Engineer: The target is fatty acid binding protein 6 from Acanthomorphata: MAFTGKYELESQENYEEFLEAIGLLKAKTDHKVVTEVVQDGNNFTWTQTIPNWTWSNSFTVGQECELATMTGAKFTAPVTMEGDKISIQFPQYHFTAEILEDKLVMNCITPGEKGVTLKRVSKRI

The starting design is a 68-residue minibinder: DEELEAFVRSMVEFAKRKLEELLREGLEEEAEFFLYEFAGELFMNAPRDRAREAFREVYNFFLEVKRR

Predicted structure:
Amino acid sequence: MAFTGKYELESQENYEEFLEAIGLLKAKTDHKVVTEVVQDGNNFTWTQTIPNWTWSNSFTVGQECELATMTGAKFTAPVTMEGDKISIQFPQYHFTAEILEDKLVMNCITPGEKGVTLKRVSKRI
Amino acid sequence: DEELEAFVRSMVEFAKRKLEELLREGLEEEAEFFLYEFAGELFMNAPRDRAREAFREVYNFFLEVKRR
């Protein structure tokens, strides 16, 4: 399946802009972020791991799915796939994920004139 | 609105408990990793200004516990 694999975060954009605006100075944190995806047809298990914390979601493309944040707080969002791109419409932003050049590319896009796109690119490991 | 605020409070209260737990175990770096990812989660799930406010509350709590 196209998304199945393990991916380690290698680059990100605009994350530090947010953190600097609120006074957090750990912009150089070198912690590993690993994303493991298991895809079976339209069914996904999406697991993210950092040192000493792991959180996971299972969802099905084509349905409204119950999802949880890293803190376990739950919300519901429609999950679709357009071509090879997963799309999830969160209440405050639009999430997409796709495989580009064997890397997992994720974007979180906030709407509006002052919108920000958070981007994370993770290499297959 | 009330649903958004309850959602944000839920995230904040969990994060505070997790940070206190990590710091109590001497895992300061792990607490910082958690904060870094938590900031992103707040930004993704709340309006920007509310996310900043919520994160500052959690970060100030982190600093307070660390001083103990």

Analyst: Every structure and binding outcome here comes from prediction, and none from experiment.

Engineer: Round 1 is Y36N, in the binder's second helix. What happens?

Analyst: The predicted effect is negative. The binder's Y36 hydrogen-bonds to target Q12 and E16, makes a backbone hydrogen bond with Y15, and lies against Y15, L19 and H31. With asparagine, the binder cannot be placed reliably. The short amide probably lacks the reach and surface to do both the polar and the packing work. The starting design remains our template.

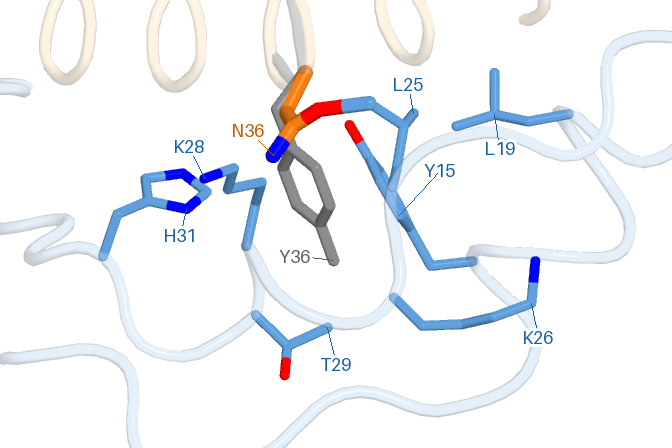
Y36N, with the old side chain in gray, the new one in orange, and target residues including Y15, L19 and H31 in blue. Throughout, dashed lines are the polar contacts of just the one model drawn; the text follows the consensus of the predictions, so the two can differ.

Engineer: Round 2 pairs F43M with M44D, further along that helix. How do they fare?

Analyst: They give a predicted loss. In the template, F43 rests on target F18, and M44 on target Y93 and C108. The edited binder has no dependable bound arrangement. Putting a charged aspartate against those largely nonpolar side chains is a plausible cost, but the two edits cannot be judged separately.

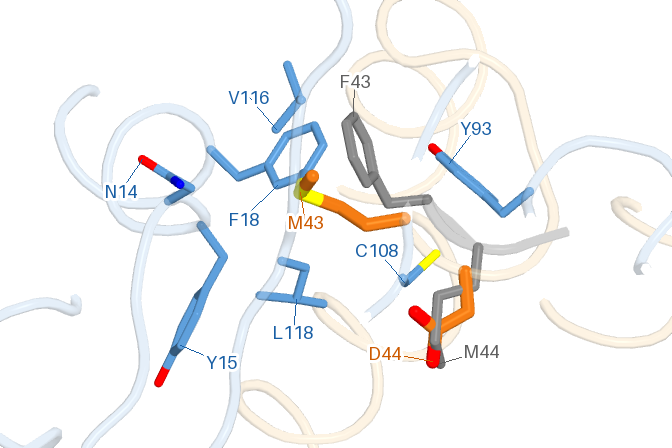
F43M and M44D, with target Y15, F18, Y93 and C108.

Engineer: What about E41D, also in helix 2, in round 3?

Analyst: That is a predicted gain, and D41 enters the template. The glutamate touches target T69 and M70 and hydrogen-bonds to the M70 backbone. Aspartate gives up T69 but keeps both interactions with M70. Being one methylene shorter, it may make the same hydrogen bond with less flexibility to surrender.

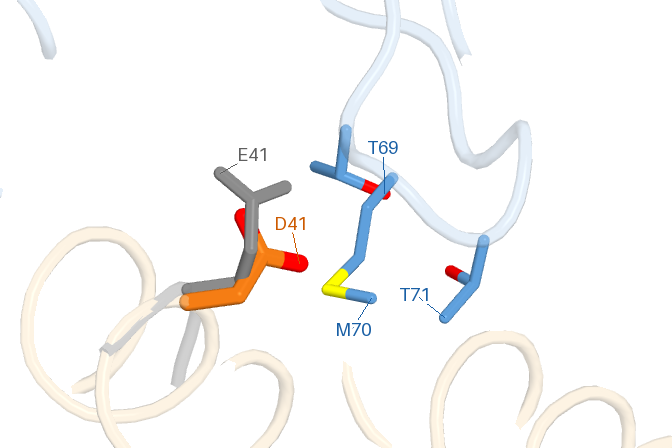
E41D beside target T69, M70 and T71.

Engineer: Round 4 tries F34V in the same helix. What is the result?

Analyst: A predicted loss, so F34 stays. Its ring sits against target W53 and M70, and with valine the binder's position becomes uncertain. Both side chains are hydrophobic, which suggests that size matters here: valine is probably too short to span those two residues.

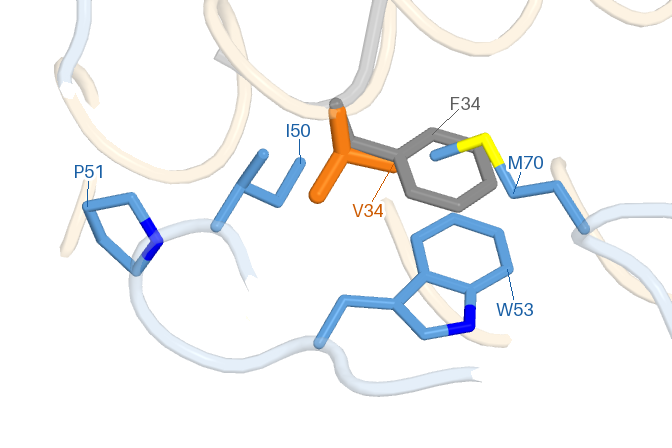
F34V with target I50, P51, W53 and M70.

Engineer: And F38D, one helical turn along, in round 5?

Analyst: The predicted effect is strongly negative. The binder's F38 leans on target T71, while the aspartate version yields no trustworthy complex. That contact alone hardly explains so large a loss. The ring may also support the binder's own fold, and a charge could be costly in such a sheltered spot.

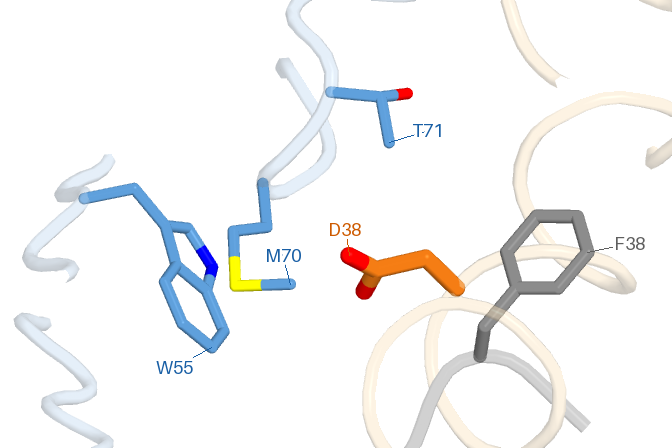
F38D near target W55, M70 and T71.

Engineer: Round 6 combines F33Y and E37W in helix 2. Where does that leave us?

Analyst: With a predicted loss and the same template. Binder F33 contacts target T29, H31 and P51. Binder E37 forms a salt bridge with target R120, hydrogen-bonds to H31, has a backbone hydrogen bond with Y15, and touches I50 and M70. The new contacts are too uncertain to describe. Tryptophan cannot keep the salt bridge and may crowd the site, though the tyrosine could contribute too.

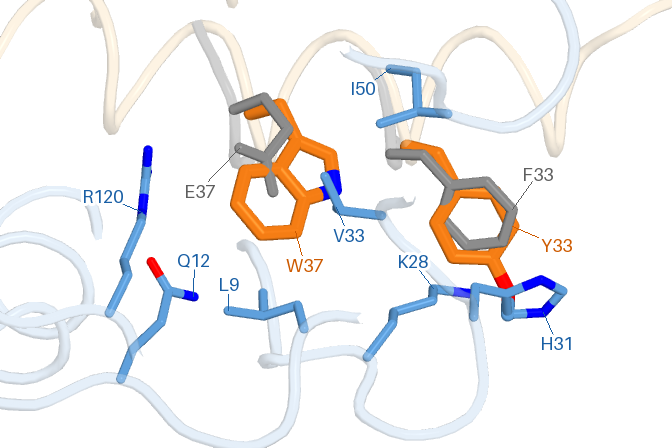
F33Y and E37W, with target H31, V33, I50 and R120.

Engineer: Round 7 puts A46L in the loop after helix 2. Does it matter?

Analyst: The predicted effect is about neutral, and the template keeps alanine. Both residues only graze target Q92, so the extra hydrophobic surface apparently finds nothing to settle against.

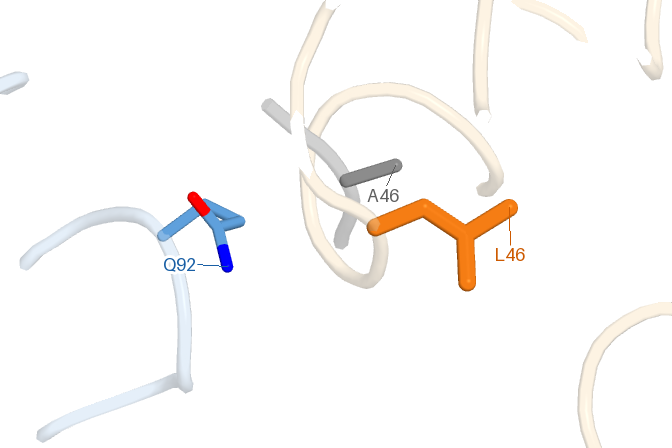
A46L next to target Q92.

Engineer: Round 8 brings K18H in helix 1 and F33S in helix 2. How does that compare?

Analyst: The predicted effect is positive, and both edits carry forward. Histidine lies against target W53, as lysine does. Serine retains the phenylalanine's contact with target H31 but drops T29 and P51. A large ring therefore seems dispensable at binder position 33, although either edit could be responsible for the gain.

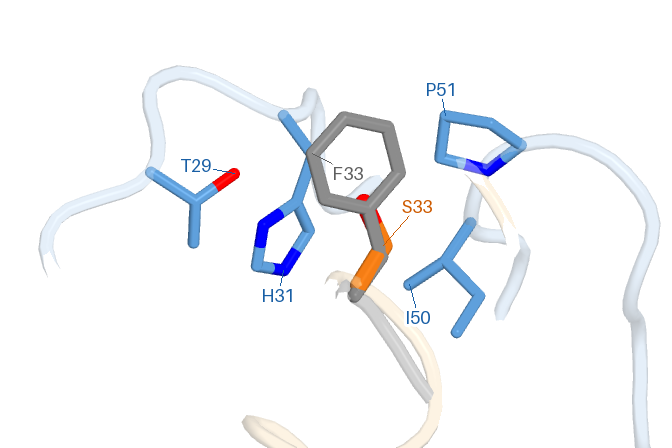
F33S with target T29, H31, I50 and P51.

Engineer: Round 9 changes that serine again, with S33A. What follows?

Analyst: A predicted gain, which puts A33 in the template. Either residue touches target H31, so the contacts do not explain the difference. Alanine favors a helix more than serine does and has no hydroxyl needing a partner, and either property might help.

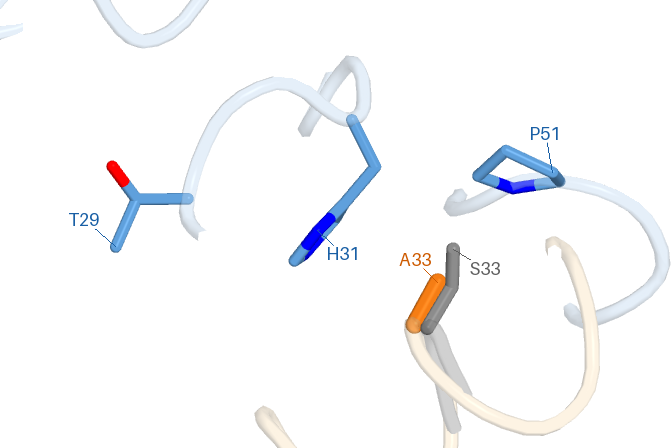
S33A with target T29, H31 and P51.

Engineer: Round 10 moves to helix 3 with F55S. What does that do?

Analyst: The prediction is essentially unchanged, and F55 is retained. The ring covers target I22 and L24, whereas serine reaches only I22. This position's contact with L24 seems to contribute little.

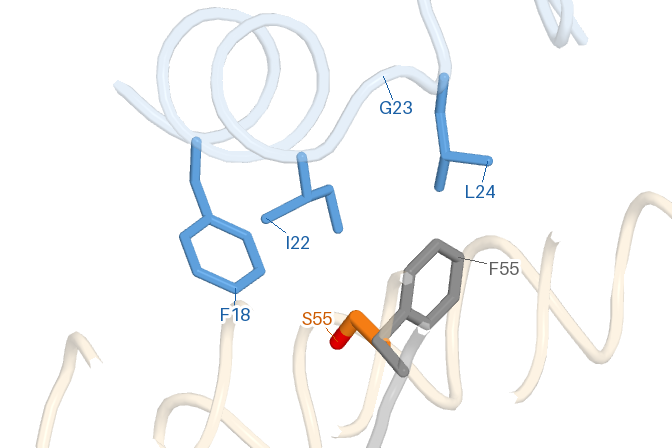
F55S near target F18, I22, G23 and L24.

Engineer: In round 11, the loop gets A46H and helix 3 gets Y59W. What is the outcome?

Analyst: Together their predicted effect is negative, so neither is kept. Histidine brushes target Q92 just as alanine does, and tryptophan takes over the tyrosine's contact with target L24. Elsewhere, binder L22 comes to rest on target N52. Nothing in these contacts accounts for the loss or shows which edit causes it.

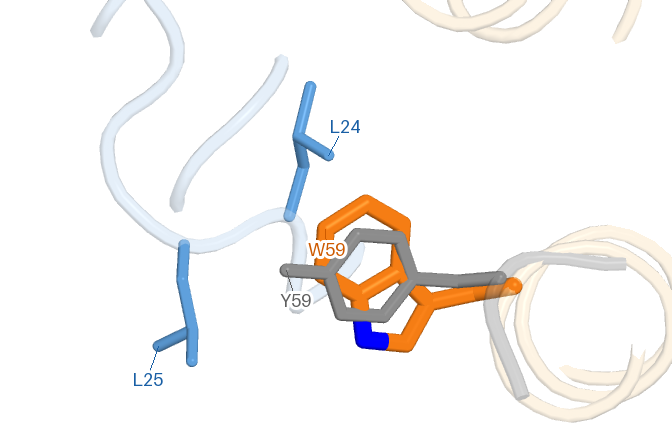
Y59W beside target L24 and L25.

Engineer: Round 12 has L22T in helix 1 and E37Q in helix 2. How do those turn out?

Analyst: The pair brings a predicted loss, and the template stands. Leucine and threonine both just skim target N52. Glutamine preserves the hydrogen bond to target H31 and the packing with I50 and M70, but the salt bridge to R120 becomes a hydrogen bond. Binder F55 also loses touch with target I22. Both replacements of E37 so far remove its charge, which suggests that the arginine favors an acidic partner, but each comes with a second edit.

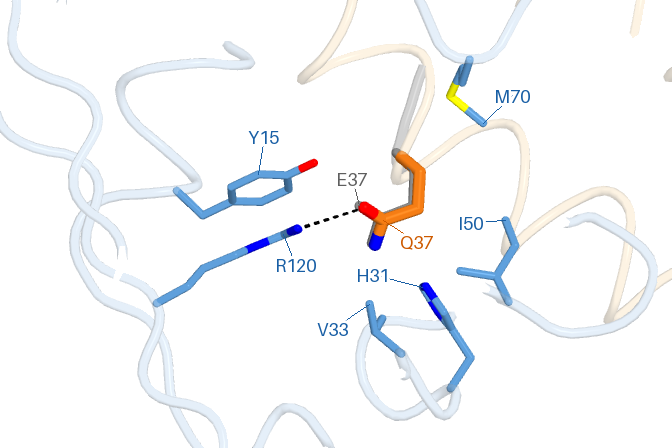
E37Q among target H31, I50, M70 and R120.

Engineer: What does Y36E do in round 13?

Analyst: It has a negative predicted effect, so tyrosine stays. In the current template, Y36 hydrogen-bonds to target Q12 and nestles among Y15, L19, A27, K28, T29 and H31. Glutamate touches K28 and H31 and makes a backbone hydrogen bond with Y15, while binder N45 picks up target T69. Taken with Y36N, this suggests that a smaller polar group cannot replace the broad aromatic surface.

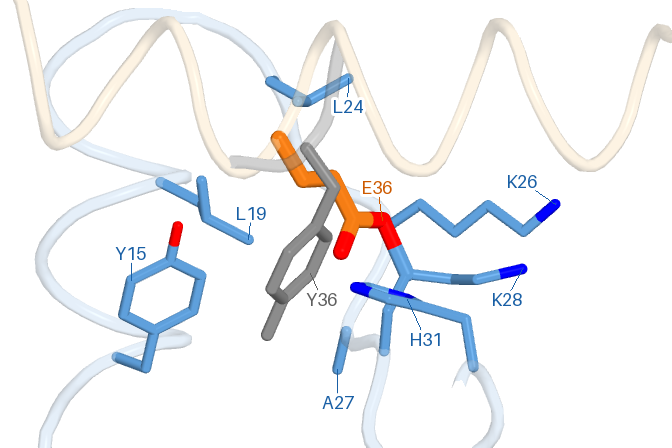
Y36E with target Y15, L19, A27, K28 and H31.

Engineer: Round 14 joins F14V in helix 1 with F43L in helix 2. What comes of it?

Analyst: A predicted gain, and both join the template. Valine keeps the contacts with target W53 and T71. Leucine holds on to target F18 and adds I22, perhaps because its branched shape suits that hydrophobic helix face. Other binder residues adjust as well: H18 hydrogen-bonds to the backbone of target N52, L22 meets N52 as E30 leaves it, and N45 meets target T69. The binder may be seating itself better overall, and neither edit can take the credit alone.

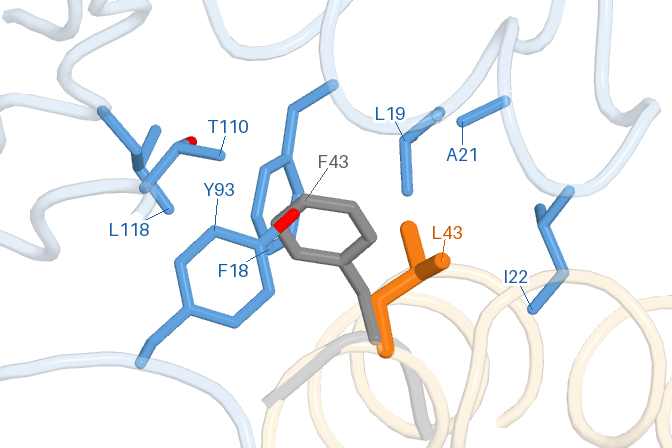
F43L with target F18, L19, A21 and I22.

Engineer: Round 15 makes two edits in helix 1, F7Y and A15M. How does the design respond?

Analyst: With a predicted loss, so both are dropped. Binder F7 spans target T69, A73 and F75, but tyrosine retains only A73. Binder A15 lightly touches target T71, and methionine there finds no lasting partner, although binder M11 gains target T71 and A73. The added hydroxyl may displace the ring, or the bulkier residue at 15 may shift the helix.

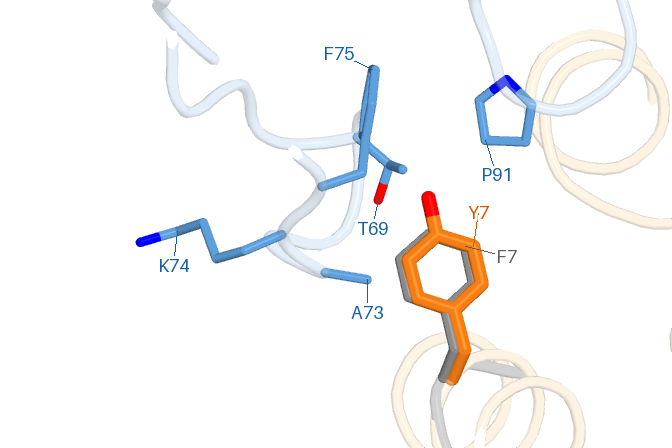
F7Y near target T69, A73, K74 and F75.

Engineer: Round 16 is A33T, back in helix 2. What is the call?

Analyst: The predicted effect is negative, and alanine remains. Threonine keeps the contact with target H31 and adds I50, so touching more of the target is no guarantee of improvement. Like serine, it carries a hydroxyl and is less suited to a helix, which could explain why alanine outperforms both.

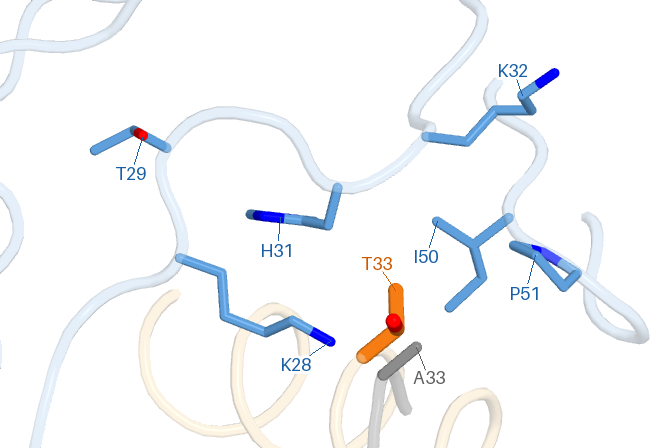
A33T with target T29, H31, I50 and P51.

Engineer: And E30D, early in helix 2, in round 17?

Analyst: There is no appreciable predicted change, so the template keeps E30. Both acids lie against target P51, and aspartate adds a hydrogen bond to target N52. That bond may be worth little if water competes for the same groups.

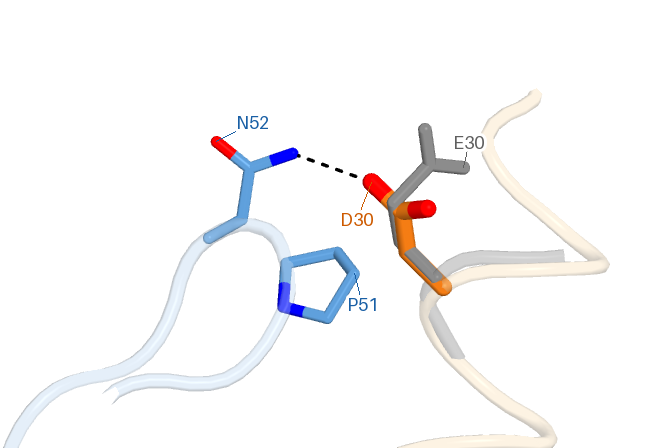
E30D beside target P51 and N52.

Engineer: Which design is best overall?

Analyst: The template from round 14, which shows a large predicted gain over the start and has a confidently modelled interface. It carries F14V, K18H, F33A, E41D and F43L: DEELEAFVRSMVEVAKRHLEELLREGLEEEAEAFLYEFAGDLLMNAPRDRAREAFREVYNFFLEVKRR

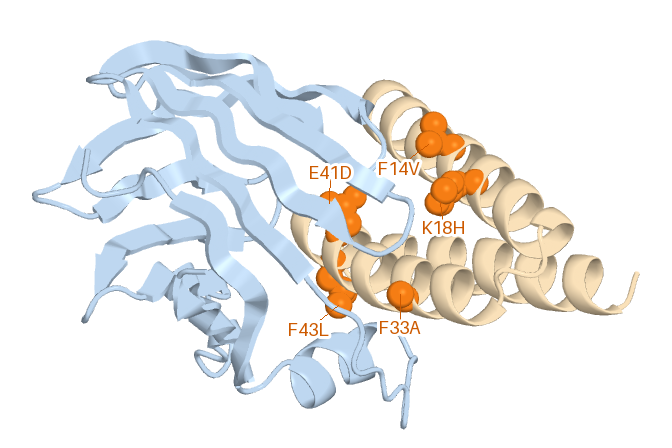
The whole final complex, with the target in pale blue, the binder in pale orange, and side chains that differ from the start as orange spheres.

Engineer: So what does this target want from a binder?

Analyst: The predictions favor an interface built around binder helix 2. They prefer aromatic rings at three positions: F34 against target I50, W53 and M70, F38 against target T71, and Y36 among target Y15, L19 and H31, with a hydrogen bond to Q12. They also favor a small, nonpolar alanine at 33 and the shorter acid at 41, bonded to the backbone of target M70.

Paired edits give less certain support for an acid at binder position 37 facing target R120, leucine at 43 on target F18 and I22, and a hydrophobic residue at 44 near target F90, Y93 and C108. The same caution applies in helix 1, where F7 covers target T69, A73 and F75, and V14 and H18 meet target W53.

The predictions argue against trading the rings at binder positions 34, 36 and 38 for small or charged side chains, and against serine or threonine at 33. The single edits at 30, 46 and 55 make little predicted difference, so those positions appear to leave more freedom.